Substitutions in an antibody Fv against a Flavobacteriales START-like protein

The starting design is an antibody Fv that sits across a helix and a neighboring strand region of its target, a START-like domain-containing protein from Flavobacteriales. All structures and binding effects here are computed, not measured.

Target: MHTDKIKYELEFVIHASPQLLYQYISSPSGLSGWYADNVNVQGDIYTFIWDEAEEKAKLLRKKMDELVKFRWLHVEDDSYFEMRIVVDEITKDVSLIITDFADDEIEMQESKMLWNNQIAELKHVLGSI

Starting design: VH: QVQLQQSDAELVKPGASVKISCKASGYSYPLNFLHWAKQKPEQGLEWIGYIHLDDGNTKYNEKFKGKATLTADKSSSTAYMQLNSLTSEDSAVYFCKRYAQIHWGQGTTLTVSS VL: DIQMTQSPASLSVSVGETVTITCRASENIAKILAWYQQKQGKSPQLLVYAATELLDGVPSRFSGSGSGTQYSLKINSLQSEDFGSYYCQHERPGLYTFGGGTRLEIK

Predicted structure:
Amino acid sequence: MHTDKIKYELEFVIHASPQLLYQYISSPSGLSGWYADNVNVQGDIYTFIWDEAEEKAKLLRKKMDELVKFRWLHVEDDSYFEMRIVVDEITKDVSLIITDFADDEIEMQESKMLWNNQIAELKHVLGSI
Amino acid sequence: QVQLQQSDAELVKPGASVKISCKASGYSYPLNFLHWAKQKPEQGLEWIGYIHLDDGNTKYNEKFKGKATLTADKSSSTAYMQLNSLTSEDSAVYFCKRYAQIHWGQGTTLTVSS
Amino acid sequence: DIQMTQSPASLSVSVGETVTITCRASENIAKILAWYQQKQGKSPQLLVYAATELLDGVPSRFSGSGSGTQYSLKINSLQSEDFGSYYCQHERPGLYTFGGGTRLEIK
């Protein structure tokens, strides 16, 4: 089913190598450091846990050191969320590009707030390594 | 667009119980935690606890264990807070708020009076 | 658990002045901090999230700053509609922590 949702992107500069950043956005141990309290993976199903509450997503696509793409299991349209790593050829800045979807402008703003909080935790964890 | 609609103000006698509702309309986000807070007149906000609307998991501020009971009806996306053994100290405005949402519920005023 | 200490508890100021409200966390909260304004009889209204991000529609005279354990909300050239109470908040999916609040009154 095609989505009627608003597609949007966010960009965050991350002070980490692409290989390290990929480990943190793709692996259960990496995601457990910032995105959720715990993450379990069985096949292509990721279970994210916050205070024992579980949310499941299907891994739709991955490309080593470049991207991961997910869909929450409760989603019934073709919307998704994606984390993609981009390196500026000149400055060598590493950016994490988030693609996500929202039903309307208010939800989009709320989702941006959530991503900011999650990425703040990622930056904190990566800064302490 | 998600809105949080709380039940009407309550005037109750000491020793009674009351059940306040918060209906969450709209979408279900992956972090579907619904929080409750208490605010006495001219005072700050106190966190009471949360309920996860999808699975019914709860967590309480220790101060409110035994005072507050959080439940939910998943089919209607409605959370409930029951307050027991009411005293004048329970007179306050009670707010619901979904994690990572911008807007709070409008508040439910509870007046406990003899 | 994380504790939030907000200061001052109250402040009496005139229209046109610049005000700074501070919030200190008991541990590093990684800029996961929001600022709310609350008018009497109303629910809290979000001003700033992620310590520095101004919500769309909030006047640019409001600004947030800080990192680690120290955070501030600044109101430049205060307007009559800015009087009320202000709260800082750290939120996680499973935990809400509020500062004690700051009452901003007309001098």
């Amino acid at each position: 089913m095609h989505t009627d949702k608003i597609k949007y992107e966010l960009e965050f500069v991350i002070h980490a190598s692409p290989q390290l950043l990929y480990q943190y956005i793709s692996s259960p141990s990496g995601l457990s450091g910032w995105y959720a309290d715990n993450v379990n993976v069985q096949g292509d199903i990721y279970t994210f846990i916050w205070d024992e509450a579980e949310e499941k997503a299907k891994l739709l696509r991955k490309k080593m050191d470049e991207l991961v793409k997910f869909r929450w299991l409760h989603v019934e349209d073709d919307s998704y969320f994606e984390m993609r790593i981009v390196v500026d050829e000149i400055t060598k800045d590493v950016s994490l590009i988030i693609t996500d979807f929202a039903d309307d402008e208010i939800e989009m703003q709320e989702s941006k707030m959530l991503w900011n909080n999650q990425i703040a935790e990622l930056k904190h964890v990566l800064g302490s390594i | 667009q998600v809105q949080l609609q709380q039940s009407d103000a309550e005037l109750v006698k000491p020793g009674a119980s009351v059940k306040i509702s918060c209906k969450a309309s709209g979408y279900s986000y992956p972090l579907n935690f619904l929080h409750w807070a208490k605010q006495k007149p001219e005072q700050g906000l106190e966190w009471i606890g949360y309920i996860h609307l999808d699975d019914g998991n709860t967590k309480y501020n220790e101060k409110f264990k035994g005072k507050a009971t959080l439940t939910a009806d998943k089919s209607s996306s409605t959370a409930y807070m029951q307050l027991n053994s009411l005293t004048s100290e329970d007179s306050a405005v009670y707010f619901c708020k979904r994690y990572a949402q911008i807007h709070w519920g409008q508040g439910t005023t509870l007046t406990v009076s003899s | 658990d994380i504790q939030m200490t907000q200061s001052p508890a109250s402040l009496s100021v005139s229209v046109g002045e610049t005000v700074t409200i501070t919030c200190r966390a008991s541990e590093n909260i990684a800029k996961i901090l929001a600022w709310y304004q609350q008018k009497q009889g109303k629910s809290p209204q979000l001003l700033v999230y992620a310590a520095t991000e101004l919500l769309d529609g909030v006047p640019s005279r409001f600004s947030g700053s800080g990192s680690g354990t120290q955070y501030s909300l600044k109101i430049n050239s205060l307007q009559s509609e800015d009087f009320g109470s202000y709260y800082c908040q750290h939120e996680r999916p499973g935990l809400y922590t509020f500062g004690g609040g700051t009452r901003l009154e007309i001098k």

Residues are numbered sequentially along each chain, not by an antibody scheme. Heavy-chain CDR1 and CDR2 cover target Trp50 through Glu55, a stretch that mixes hydrophobic and acidic side chains. Heavy-chain CDR3 lies against the helix around target Glu110, Met113 and Leu114, and the light chain follows that helix as far as His124. Each new design is built from and compared with the working design, the best so far, which is initially the starting design.

Light-chain A50Q+P93W is expected to reduce affinity sharply. Ala50 in CDR2 rests against target Asn116, and Pro93 in CDR3 against target Trp50. Both replacements are bulkier and may not fit, but the new complex is too uncertain to show their contacts.

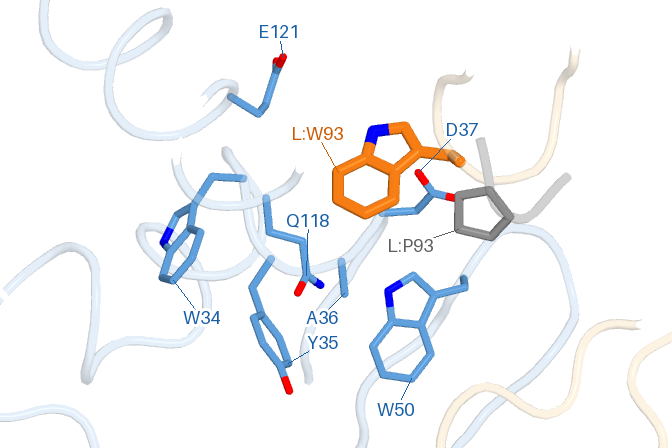
Light-chain P93W near target Trp50, Gln118 and Glu121, with the old side chain gray, the new one orange and target residues blue. Dashes in these pictures mark polar contacts in a single prediction; a bond that most other predictions lack is treated as absent in the text.

Heavy-chain L31G+Q101S leaves predicted affinity about the same. In CDR1, glycine gives up the contacts Leu31 makes with target Trp50 and Leu114. In CDR3, Gln101 lies against target Glu110, whereas serine only grazes Glu110 and Met113. The contacts do not explain why these losses are tolerated.

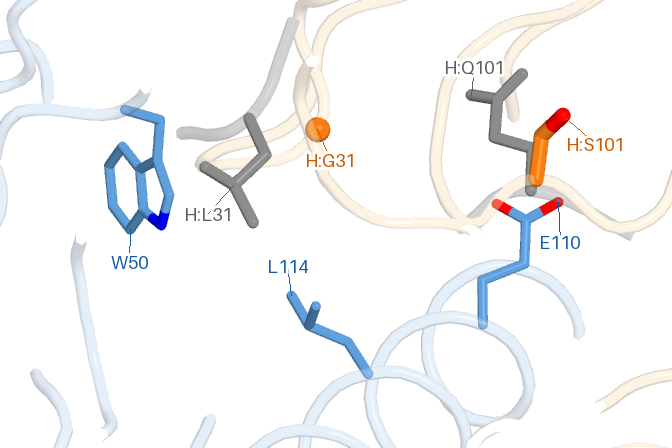
Heavy-chain L31G+Q101S with target Trp50, Glu110 and Leu114.

A large drop in affinity is expected from heavy-chain D54K+Y99F. In CDR2, Lys54 turns a like-charge encounter with target Glu55 into a salt bridge, and in CDR3, Phe99 still meets target Leu114. However, heavy-chain Phe33 loses target Trp50 and heavy-chain Ile102 loses target Met113. These losses, or the missing tyrosine hydroxyl, may outweigh the new bridge and other gains nearby.

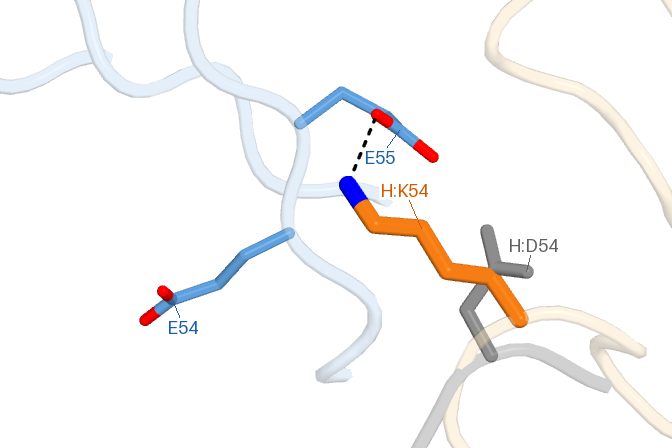
Heavy-chain D54K beside target Glu54 and Glu55.

With light-chain Y49L+G94R, affinity is expected to fall steeply. Framework Tyr49 lies over target Met113 and Asn116, while Gly94 in CDR3 just reaches target Asp51. Arginine could in principle complement that acid, but no reliable binding arrangement emerges to show whether it does.

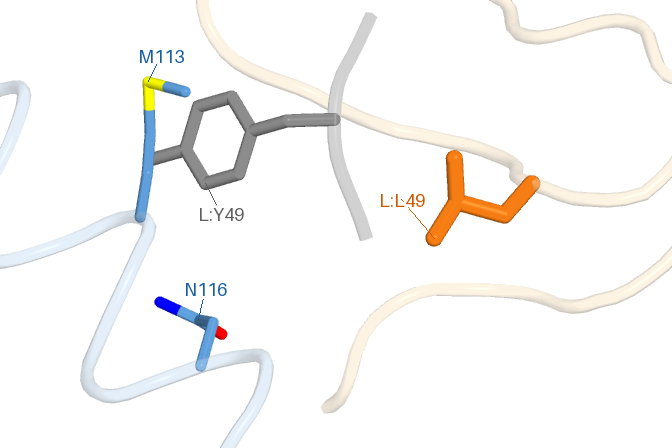
Light-chain Y49L overlaid on the working design's pose, with target Met113 and Asn116.

Heavy-chain Y50V+I102R is expected to reduce affinity greatly. Tyr50 in CDR2 hydrogen-bonds to target Asp51, which a valine side chain cannot do. Ile102 in CDR3 nestles among target Gln109, Glu110 and Met113, and its backbone bonds to Glu110. A long, charged arginine may suit that spot poorly, though the new pose is unresolved.

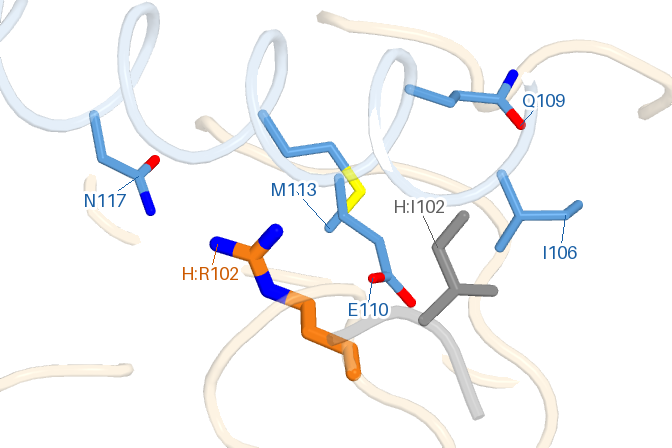
Heavy-chain I102R overlaid on the working design's pose, near target Gln109, Glu110 and Met113.

For heavy-chain Y27D+F33T, both in CDR1, the expected result is much lower affinity. Tyr27 only brushes target Glu107, but aspartate would put a negative charge near it. Threonine is probably too small to cover target Trp50 and Ala53 as Phe33 does. Both explanations are tentative, since the Fv cannot be placed reliably.

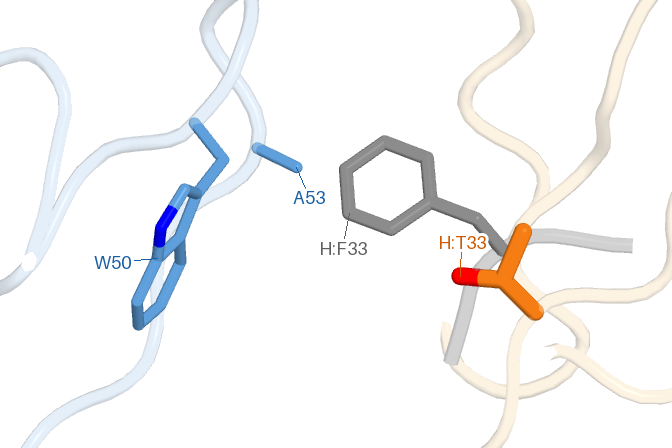
Heavy-chain F33T overlaid on the working design's pose, with target Trp50 and Ala53.

Little change in affinity is expected from heavy-chain D54N + light-chain A30S. Asn54 removes the negative charge near target Glu55 but makes only slight contact with it. Ser30 in CDR1 meets target His124 as alanine does, and nearby light-chain Ile32 picks up target Glu121. Relieving the apparent repulsion brings no evident benefit in this pairing.

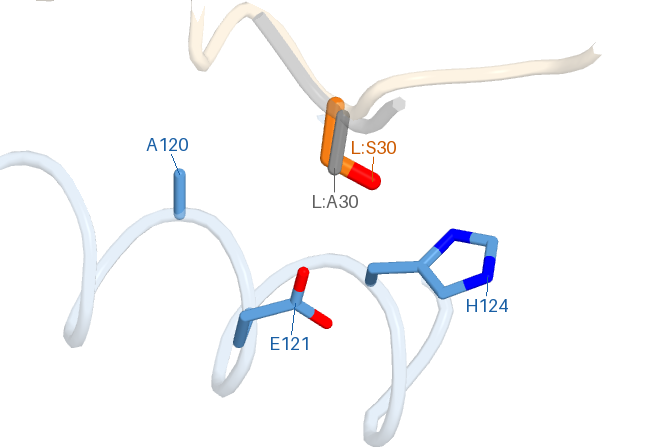
Light-chain A30S near target Ala120, Glu121 and His124.

Heavy-chain F33E+D54N is expected to reduce affinity. Asn54 now hydrogen-bonds to target Glu55, but Glu33 trades the ring's contacts with target Trp50 and Ala53 for a like charge near target Asp51. Heavy-chain Leu31 and Ile102 also lose hydrophobic contacts with the helix. Because D54N appears in the preceding neutral design, F33E is the likelier cause.

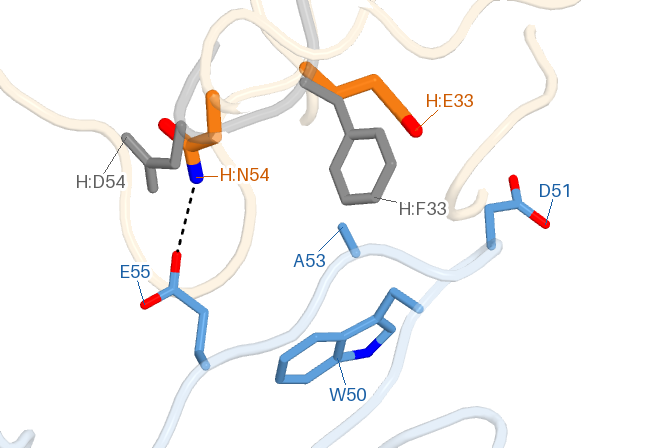
Heavy-chain F33E+D54N with target Trp50, Asp51, Ala53 and Glu55.

Lower affinity is expected from heavy-chain Y50T+Y99W. Threonine has a hydroxyl but apparently lacks tyrosine's reach, and the hydrogen bond to target Asp51 disappears. Trp99 keeps the contact with target Leu114, while heavy-chain Ile102 slips away from target Met113. Either substitution could contribute.

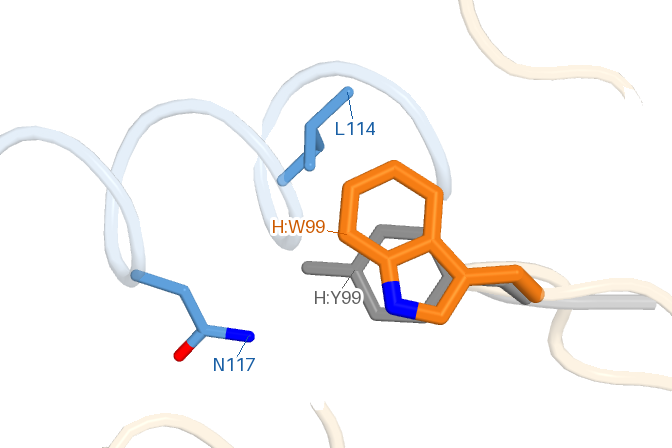
Heavy-chain Y99W beside target Leu114 and Asn117.

Heavy-chain Y50D + light-chain I32T is expected to reduce affinity substantially. The first substitution replaces a hydrogen-bond partner of target Asp51 with another acid. The second shrinks a CDR1 side chain that lies against target Asn117 and Ala120. Repulsion and lost packing are both plausible, but there is no dependable pose in which to check them.

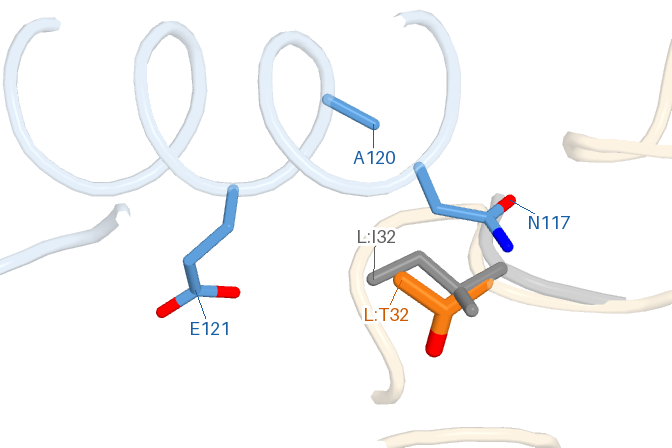
Light-chain I32T with target Asn117, Ala120 and Glu121.

Combining heavy-chain I102F + light-chain Y49F lowers expected affinity by a wide margin. Both original residues touch target Met113. Phe102 brings a rigid ring to an aliphatic position, and Phe49 keeps its ring but loses the hydroxyl. The binding geometry becomes uncertain, so preserving hydrophobic character around Met113 seems insufficient.

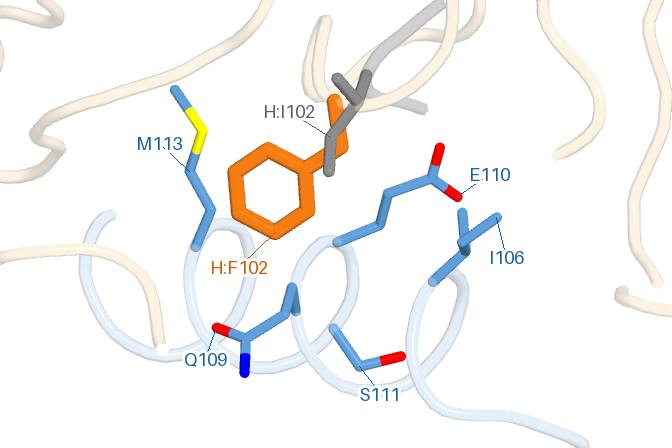
Heavy-chain I102F near target Gln109, Glu110 and Met113.

Heavy-chain Q101S + light-chain G94S is expected to enhance affinity. Ser101 has less contact with target Glu110 than glutamine does, and Ser94 only skims target Trp50 and Asp51. The gains lie elsewhere: heavy-chain Leu31 and Asn32 form backbone hydrogen bonds with target Glu55, and heavy-chain His52 settles against it. The serines may help the loops seat better, though neither is tested alone. Both are carried into the working design.

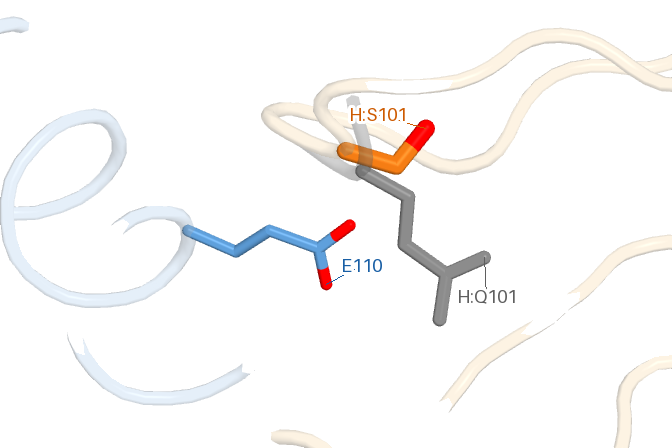
Heavy-chain Q101S beside target Glu110.

Heavy-chain S101R+I102M is expected to reduce affinity. Arg101 forms a salt bridge with target Glu110, and Met102 keeps the backbone bond to that residue while exchanging contact with Gln109 for Met113. Meanwhile, the working design's hydrogen bond from heavy-chain Tyr99 to target Asn117 is lost. The longer side chains may shift CDR3 at a cost that the bridge does not repay.

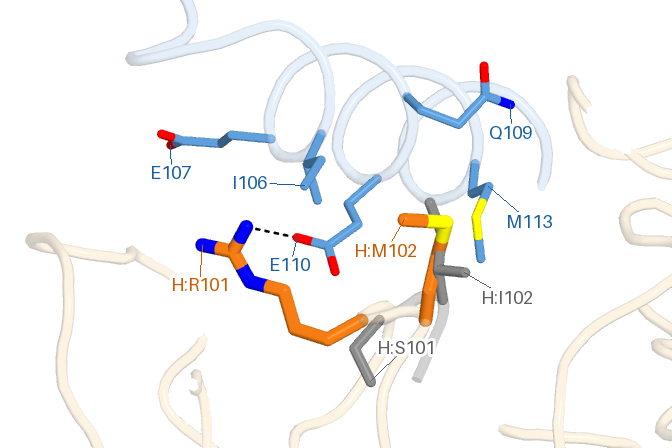
Heavy-chain S101R+I102M near target Gln109, Glu110 and Met113.

Higher affinity is expected from heavy-chain N57V+I102L. In CDR2, Val57 stays against target Glu52 and Ala53 but lacks asparagine's hydrogen bond to the Glu52 backbone. Leu102 retains its packing and backbone bond with target Glu110 while releasing Gln109, and light-chain Ala50 loses target Asn116. The contacts do not account for the gain, which may reflect a subtler fit. Both substitutions join the two serines in the working design.

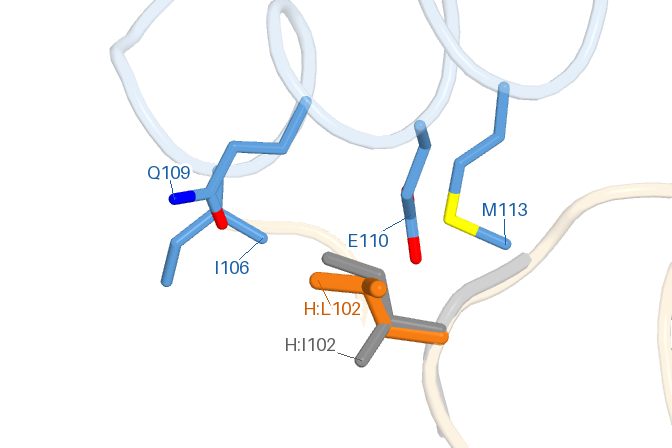
Heavy-chain I102L near target Gln109, Glu110 and Met113.

Heavy-chain Y50K+D55L is expected to reduce affinity severely. Lys50 replaces the hydrogen bond to target Asp51 with a salt bridge. In CDR2, Leu55 lies against target Ala53 and Glu54 but cannot reproduce aspartate's hydrogen bond to the Glu54 backbone. Heavy-chain Tyr29 also loses its hold on target Glu110 and Leu114, suggesting that the disturbance spreads into CDR1.

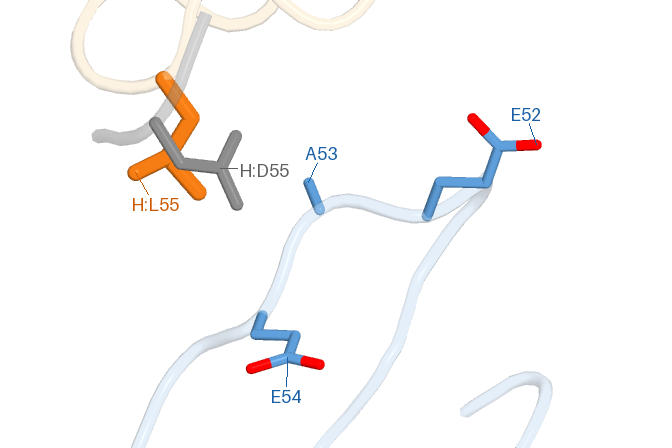
Heavy-chain D55L with target Glu52, Ala53 and Glu54.

With heavy-chain S28L+S101G, expected affinity declines. Ser28 in CDR1 hydrogen-bonds to target Glu107, whereas leucine finds no consistent partner. Gly101 stays at the margin of target Glu110 and Met113, like serine. Light-chain Ser94 gains a bond to target Asp51, but heavy-chain Tyr29 loses target Glu110 and heavy-chain Leu31 loses its backbone bond to target Glu55. A loosened CDR1 is a reasonable explanation.

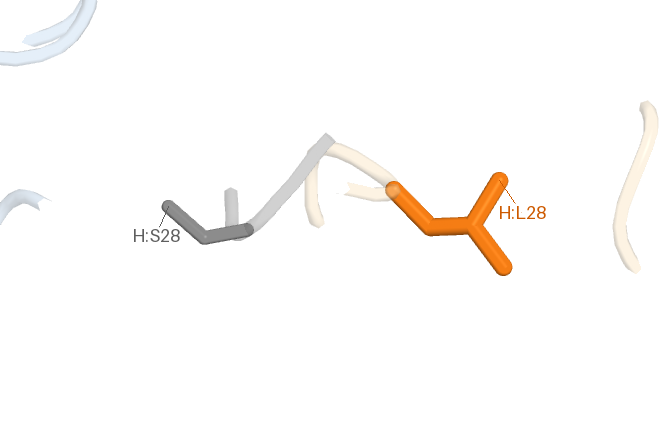
Heavy-chain S28L, with the working design overlaid on the new pose and no target residue near enough to draw.

Heavy-chain L31K + light-chain P93R is expected to reduce affinity. Lys31 keeps target Trp50 and the backbone bond to Glu55 but gives up leucine's contacts with Tyr35 and Leu114. Arg93 leaves target Trp50 and only approaches Glu121. Heavy-chain Ser28 and Tyr29 lose their bonds to the helix as Tyr29 moves toward target Glu55 and Trp72. Since glycine at heavy-chain position 31 is tolerated in an earlier pairing, added charge or the lost proline may matter more than leucine's absence.

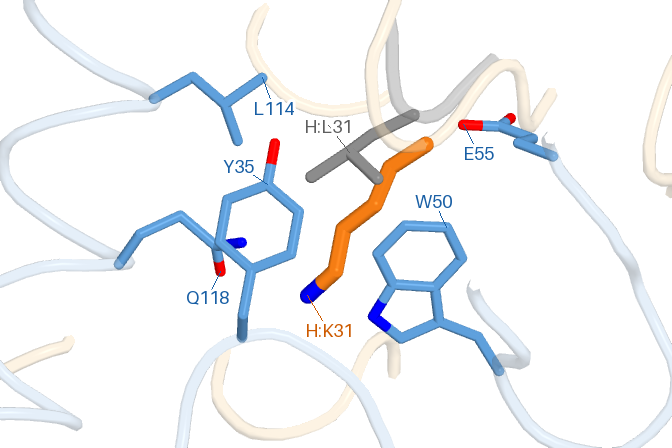
Heavy-chain L31K with target Tyr35, Trp50, Glu55 and Leu114.

The best design overall carries heavy-chain N57V+Q101S+I102L and light-chain G94S. Its interface is modelled with confidence, and it is expected to have much higher affinity than the starting design.

Final design: VH: QVQLQQSDAELVKPGASVKISCKASGYSYPLNFLHWAKQKPEQGLEWIGYIHLDDGVTKYNEKFKGKATLTADKSSSTAYMQLNSLTSEDSAVYFCKRYASLHWGQGTTLTVSS VL: DIQMTQSPASLSVSVGETVTITCRASENIAKILAWYQQKQGKSPQLLVYAATELLDGVPSRFSGSGSGTQYSLKINSLQSEDFGSYYCQHERPSLYTFGGGTRLEIK

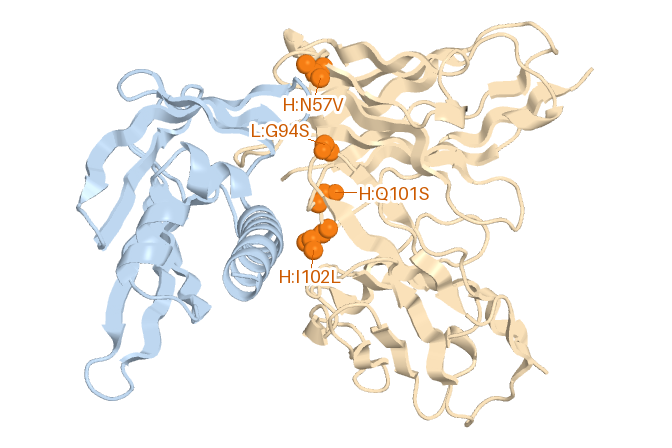
The final complex, with the target pale blue, the Fv pale orange and side chains that differ from the start as orange spheres.

The predictions favor a binder that covers the target's hydrophobic patches while meeting its acids with hydrogen bonds. Heavy-chain Phe33 and Leu31 and light-chain Pro93 surround target Trp50, although Leu31 appears less critical. Heavy-chain Tyr29, Tyr99 and Ala100 cover target Leu114, and light-chain Leu46 and Tyr49 cover Met113. Heavy-chain Tyr50 and Lys59 hold target Asp51, the heavy-chain CDR1 backbone and His52 hold Glu55, and heavy-chain Ser28 and Tyr29 bond to Glu107 and Glu110. Farther along the helix, light-chain Ile32 and Arg92 meet target Glu121.

The favored changes are modest: serine at heavy-chain 101 and light-chain 94, and aliphatic valine and leucine at heavy-chain 57 and 102. The predictions argue against replacing the aromatic residues at heavy-chain 33, 50 and 99 or light-chain 49, against acids near target Asp51, and against long or aromatic side chains at heavy-chain 102. They also discourage adding lysine or arginine simply because the surface is acidic, since every such design has lower predicted affinity, even when a salt bridge forms. All substitutions are made in pairs, so these preferences are firmer for the combinations than for any single residue.